Designing a minibinder against a Nanoarchaeota DsrE/DsrF-like protein

The target was a DsrE/DsrF-like family protein from Nanoarchaeota, possibly a single domain of it. The site comprised a helix near its N-terminus, the adjoining loops, and strand residues from both ends of the chain. All structures and binding outcomes here were computed, and none was measured in an assay.

Target sequence: MAKYVILFTKEDKNSLEKVIEFSKALKSSGAEDVKLCFTLEGIKMLDKRNEEYKLIISRHLQDLNKLNIKVNSCKDCSLKYNIDEENIIYKDEIFSFEVLNKLVDQGYHIITF

Starting binder, 63 residues: DPLAKYLSEKDPVMGKIYLAPMSFVQSGQKELAIRVLEYLLERSDDPEEQAILREMLRIVRAQ

A model of the two together, with the target as the first chain:
């Protein structure tokens, strides 16, 4: 079954929950693995200083963990936007271009938002 | 494709989500496409979204 890395690259409040639900749909429907990666401007949606993002993401954390959907955050991007480690709502892993290259080499398909 | 254009103009992110199952069909993953659409339909409480998802299901199942 196919493997997916979802790149969320834009800060888009109205789409945040929909992209999370799509990630859950892929994994629940038989995808072998799904990684949800917040990078570029998308990293702003992991900033817990924005209460609305915190509430949206918190509603899904149990499902993401249960489905083993790893959340990746771009450290360089978070530094650019002054989002210290303590202000990241949630992450399992660090995202980088090098990580993305390795995932593609391992057969992951990229879906970009 | 008129449907794809309509969805992309109305809500580009949701357009990508609703049309991604066609990409799954094209790569030989028709069952994944059907299951994703069924999952999204089951969790939708918006009649317009439900109508779009049902139409996408009809199209995918006909492939």
């Amino acid at each position: 079954m196919a493997k997916y890395v979802i790149l969320f690259t834009k800060e888009d409040k109205n789409s945040l929950e929909k992209v999370i639900e799509f990630s859950k749909a892929l994994k629940s429907s038989g995808a072998e693995d799904v990684k949800l990666c917040f990078t570029l401007e998308g990293i702003k949606m992991l900033d817990k200083r924005n209460e609305e993002y915190k509430l949206i993401i918190s509603r899904h954390l149990q499902d993401l963990n249960k489905l083993n959907i790893k959340v990746n955050s771009c450290k360089d991007c978070s530094l650019k936007y002054n989002i210290d480690e303590e202000n990241i709502i949630y992450k399992d892993e660090i995202f980088s271009f090098e990580v993305l290259n390795k995932l593609v080499d391992q057969g992951y398909h990229i879906i970009t938002f | 494709d008129p449907l794809a254009k309509y969805l992309s103009e109305k809500d580009p992110v949701m357009g990508k989500i609703y049309l991604a199952p066609m990409s799954f069909v094209q790569s030989g993953q028709k069952e994944l496409a059907i299951r994703v659409l069924e999952y999204l339909l089951e969790r939708s409480d918006d009649p317009e979204e439900q109508a779009i998802l049902r139409e996408m299901l009809r199209i995918v199942r006909a492939q």

The binder met the target mainly through its second and third helices. Each variant was made by substituting binder residues in the running best, initially the starting design, and was compared with it.

The Q29Y/Y39E variant's predicted grip on the target was looser than before. Q29, in a binder loop, had hydrogen-bonded to target Y4, while Y39 in helix 3 had rested against target K24, A25 and S28. The variant could not be placed reliably, so neither substitution could be singled out, and both were dropped.

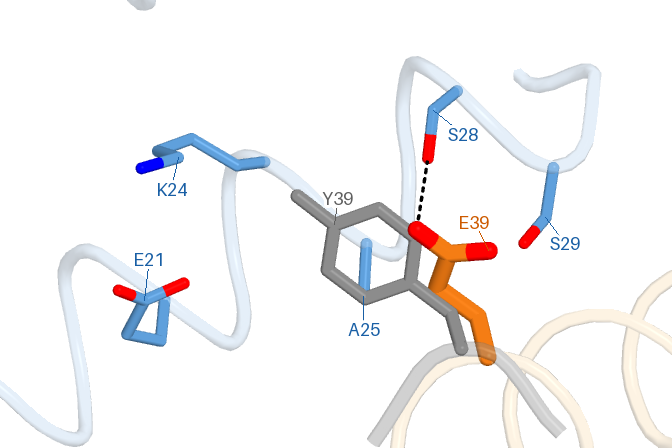
Y39E near target K24, A25 and S28, with the old side chain gray, the new one orange and target residues blue. In every panel, a dashed line is a polar contact in that particular model; only those that persist from model to model count as bonds in the text.

Next came L32Q, which tended to worsen modelled binding. L32 in helix 3 had packed against target Y4 and S29. Glutamine gained a hydrogen bond to Y4 but lost the S29 contact, suggesting that a polar bond was a poor trade for hydrophobic packing here. Leucine stayed.

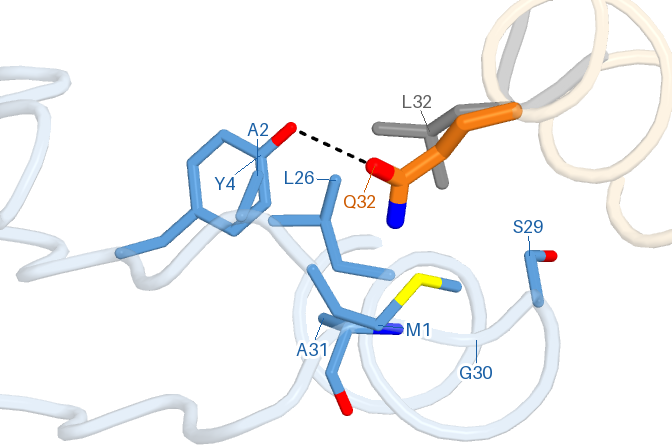
L32Q with target Y4, L26 and S29.

Next to the running best, the Q29I variant was predicted to bind worse. Isoleucine could not make glutamine's side-chain hydrogen bond to target Y4, which may have mattered, although no dependable pose emerged to show it. It was discarded.

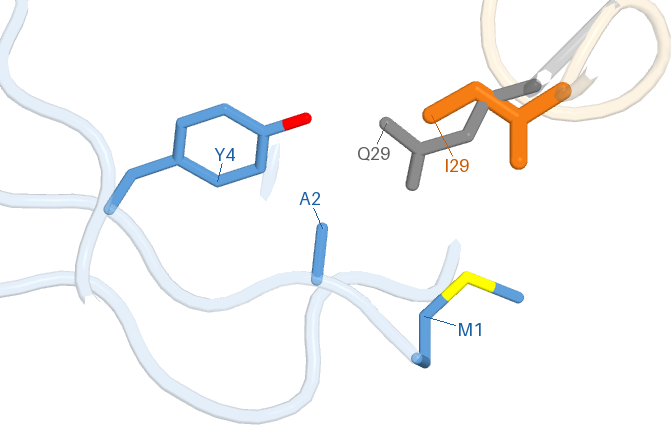
Q29I beside target M1, A2 and Y4.

Upon L32F, the complex was predicted to form far more readily. Phenylalanine kept leucine's contacts with target Y4 and S29 and also reached L26, G30 and A31. The broad, flat ring apparently filled the space between the end of the target helix and the neighboring strand more completely. This became the running best.

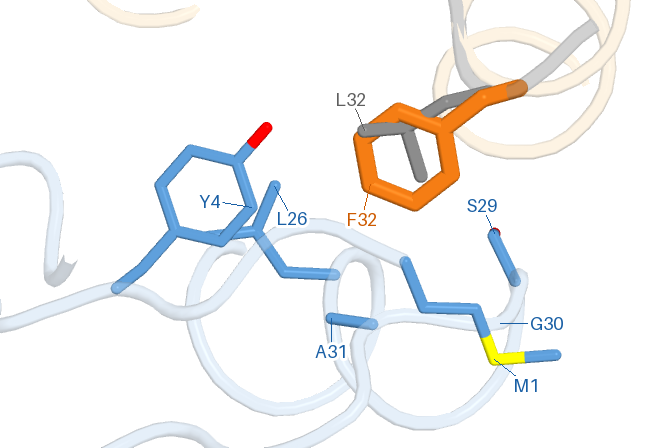
L32F among target Y4, L26, S29, G30 and A31.

With R43K, the modelled binder appeared to hold the target about as tightly. R43 in helix 3 had formed a salt bridge with target E21 while sitting near the like-charged target K24. Lysine only grazed E21, so the bridge seemed to offer little net benefit, perhaps because nearby repulsion offset it. Arginine was retained.

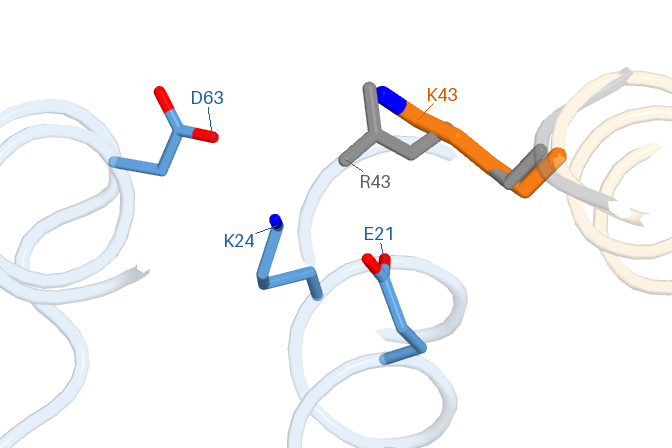
R43K near target E21 and K24.

One would expect the R35E/L40F variant to bind about as tightly as the running best. In helix 3, E35 kept the backbone hydrogen bond and packing with target S29 but lost arginine's additional bond to that residue's backbone. F40 added target E21 to leucine's contacts with F22 and A25. Elsewhere, binder D11 paired with target K18 and binder Y39 bonded to E21, while binder V36 lost its packing on A25 and L26, and binder R43 its salt bridge. Gains and losses may have cancelled, and neither substitution was kept.

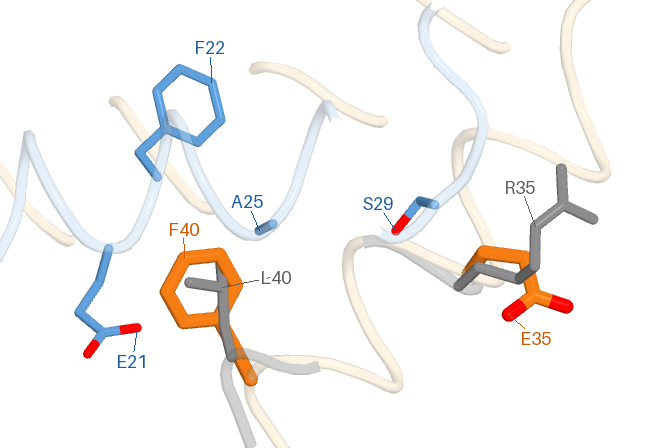
L40F and R35E with target E21, F22, A25 and S29.

The F24Y/L40F variant's computed grip was looser than the running best's. Y24 in helix 2 touched target Y4 and L26 just as phenylalanine had, and F40 came with the same rearrangements as before. A hydroxyl beside hydrophobic L26 could have been costly, but F24Y was not isolated and the contacts did not settle the cause. The pair was dropped.

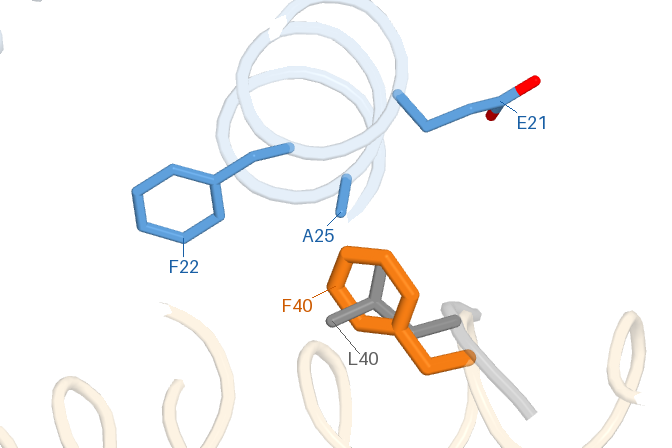
L40F against target E21, F22 and A25.

Then came G15L/Q29K, which tended to improve predicted binding. Position 15 in helix 2 had no lasting target contact as either residue. Q29 by now only brushed target A2 and Y4, and lysine similarly brushed M1 and A2. Binder D11 took over the salt bridge to target K18 from binder E49, and binder F32 exchanged target A31 for M1. Replacing glycine may have steadied the helix, but the contacts offered no clear explanation. Both substitutions were carried forward.

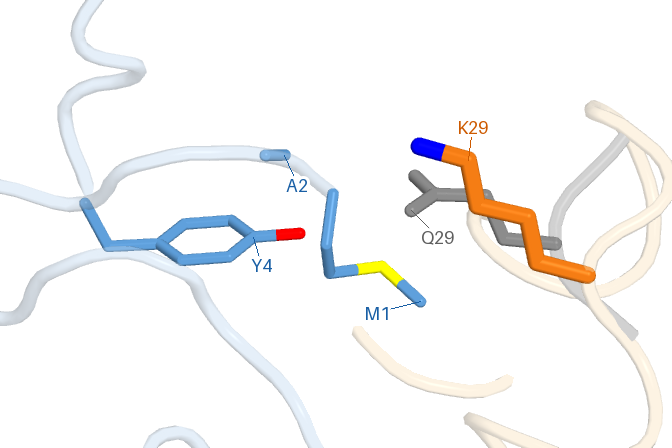
Q29K beside target M1, A2 and Y4.

Against this new running best, A20F was predicted to bind far worse. A20 in helix 2 had sat against target F22. Phenylalanine kept that contact and added target I111, so extra contact alone was no guide. The ring probably crowded a spot sized for a methyl group, and alanine stayed.

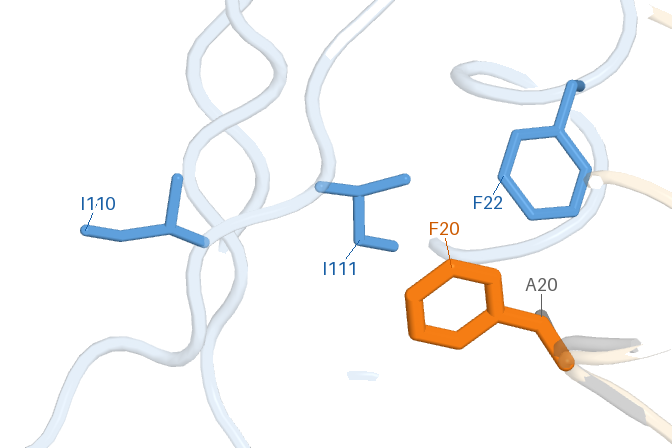
A20F with target F22, I110 and I111.

Upon D11F/R43L, the modelled complex formed far less readily. Binder loop residue 11 lost its salt bridge to target K18 and made no steady contact, while L43 touched target E21 without pairing with its charge. Binder E49 regained K18, yet this did not rescue the variant. Trading two charges for hydrophobic groups along a charged surface was a plausible cause, and both were rejected.

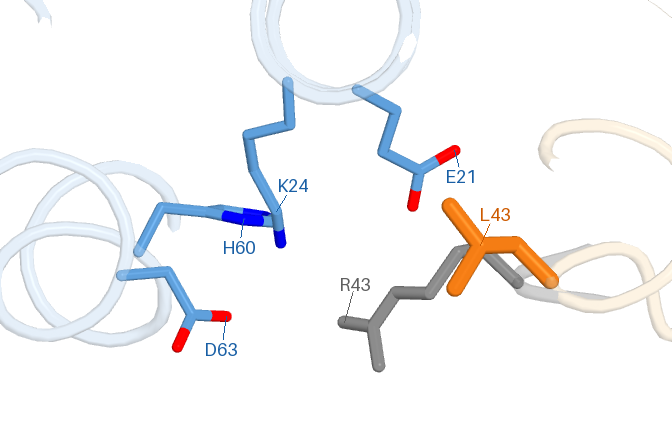
R43L near target E21 and K24.

With F32N/Y39V, the binder appeared to bind less tightly in the prediction. N32 touched target M1 and bonded to the S29 backbone but gave up Y4, L26 and G30. V39 kept only target A25, losing K24 and S28, and binder R35 lost its hydrogen bonds to S29. Both smaller residues covered less of the target, which likely hurt, so the aromatics stayed.

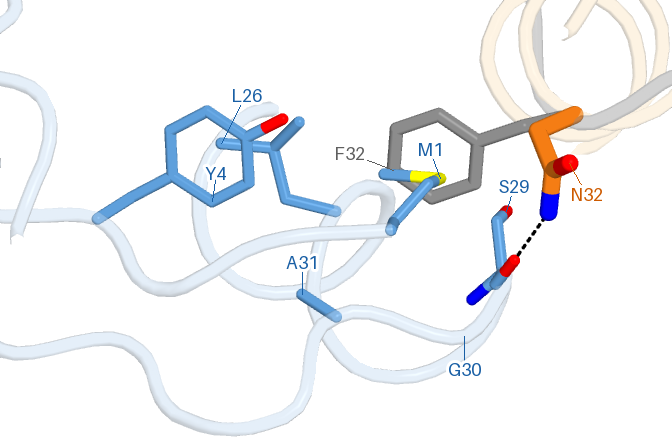
F32N among target M1, Y4, L26 and S29.

One would expect V13I/K16R, both in helix 2, to bind more weakly than the running best. I13 added target K10 and D12 to valine's contacts with S15 and F113. R16 preserved lysine's hydrogen bond to the target T112 backbone and its packing on F113, but approached the positive K10. Binder D11 also lost target K18 and lay near the negative target D12. These like-charge encounters may have outweighed the added packing, and the variant was set aside.

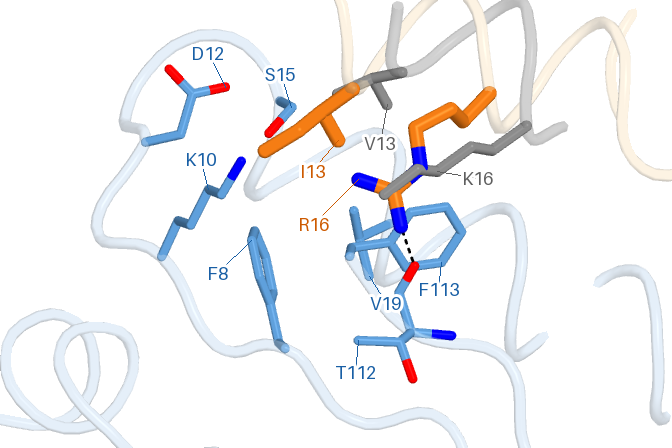
V13I and K16R with target K10, D12, S15, T112 and F113.

The D11Q/F32W variant's predicted grip was much looser than before. Glutamine removed the charge that paired with target K18, and tryptophan may have been too large for the space beside target Y4 and L26. With no trustworthy pose, both explanations remained guesses. Neither substitution was kept.

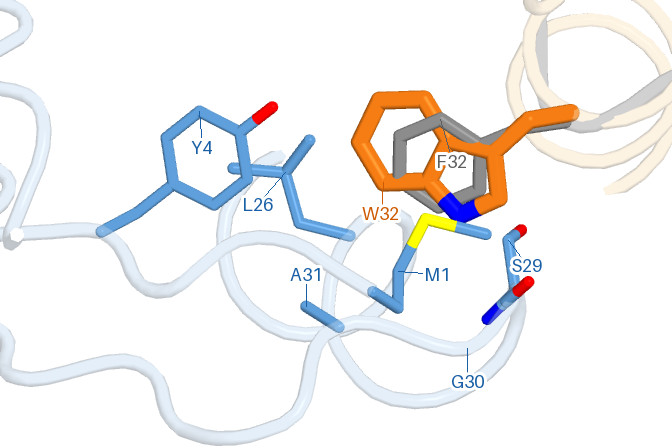
F32W among target Y4, L26, S29 and G30.

Consider K16W, which sharply worsened computed binding. Tryptophan still lay against target F113 but lost the hydrogen bond to the T112 backbone. Lysine apparently suited this spot because its flexible chain could pack on the ring while its amine reached the backbone. K16 stayed.

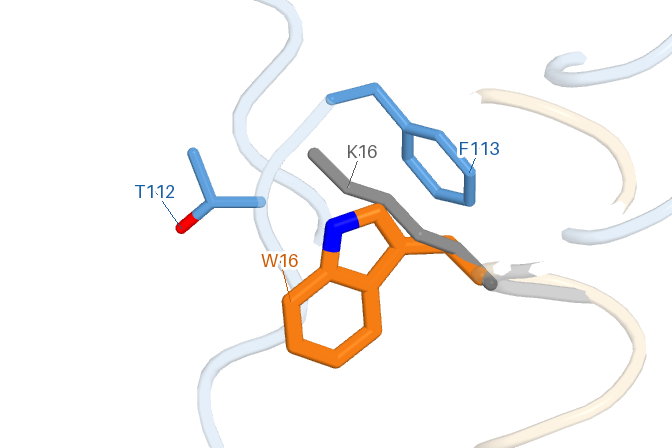
K16W beside target T112 and F113.

Next to the running best, the I17K variant was predicted to bind much worse. I17 in helix 2 had packed against target F22 and F113. The variant's placement was uncertain, but putting a charge between aromatic rings, near target K18, would probably be costly. Isoleucine was retained.

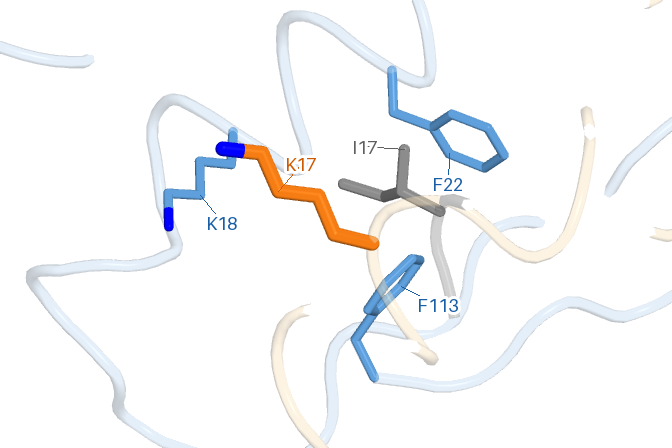
I17K laid onto the earlier design's pose, with target K18, F22 and F113.

Upon F32L/R35L, the complex was predicted to form far less readily, and no reliable pose was found. The pair removed both the ring beside target Y4 and L26 and the arginine that bonded to target S29. Reversing L32F probably contributed, though the share due to R35L was unknown. Both were discarded.

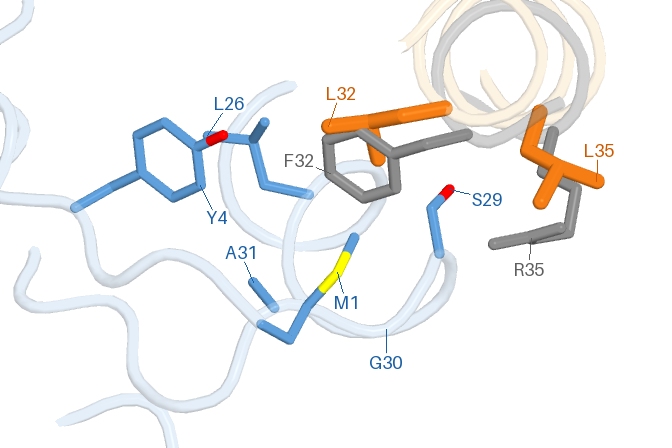
F32L and R35L near target Y4, L26 and S29.

With F24L/R43Y, the modelled binder appeared to bind far less tightly. L24 lost target L26 and scarcely reached Y4, while Y43 lost the salt bridge and only skimmed target E21. Binder F32 gained target A31 but slipped off L26, and binder V36 lost target A25. This wider disturbance of helix 3 packing may have mattered more than either direct loss. The running best stood.

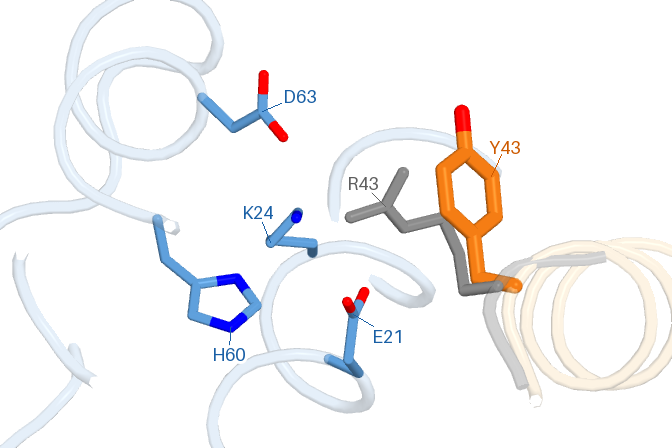
R43Y near target E21 and K24.

One would expect the F24A/E49D variant to bind more tightly than the running best. A24 gave up the contacts with target Y4 and L26 entirely. In helix 4, D49 formed a salt bridge with target K18, which E49 had hardly reached. Binder F32 traded target M1 for A31 and kept L26. The ring at position 24 was thus dispensable in this combination, and the new bridge may have helped, though neither substitution was tested alone. Both were kept.

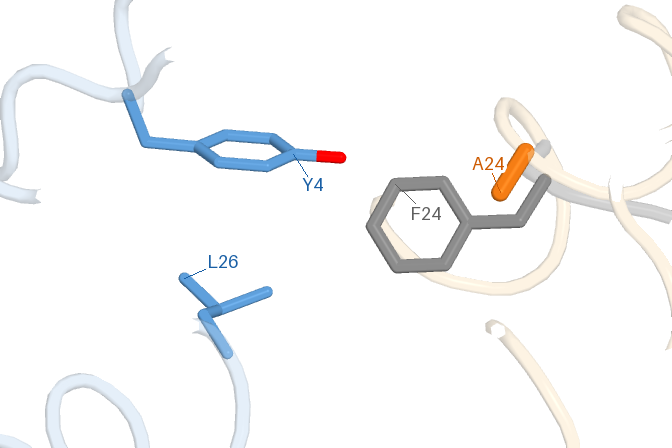
F24A with target Y4 and L26.

That made the overall best G15L/F24A/Q29K/L32F/E49D, which had a confidently modelled interface and was predicted to bind far better than the start.

Final sequence: DPLAKYLSEKDPVMLKIYLAPMSAVQSGKKEFAIRVLEYLLERSDDPEDQAILREMLRIVRAQ

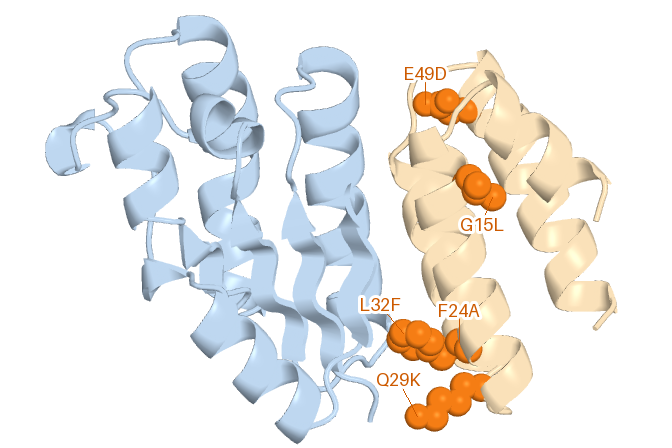
The whole final complex, with the target pale blue, the binder pale orange and side chains that differ from the start as orange spheres.

The predictions favored phenylalanine at binder position 32, against target Y4, L26 and S29 through A31, as the clearest single gain. Around target F22 and F113, they favored hydrophobic I17, small A20, and K16 reaching the T112 backbone, with V13 alongside. Along the target helix, the best design retained binder R35, V36, Y39 and L40, although a variant altering 35 and 40 together was tolerated. At the charged edge, the favored designs paired an acidic residue with target K18 and kept a positive one at binder position 43, where lysine served about as well as arginine.

The substitutions to avoid, by these predictions, were a bulky ring at binder position 16 or 20, a charge at 17, a smaller or polar residue at 32, and isoleucine at 29. Tryptophan at 32 and uncharged residues at 11 or 43 also looked unfavorable, but were only tried alongside other substitutions.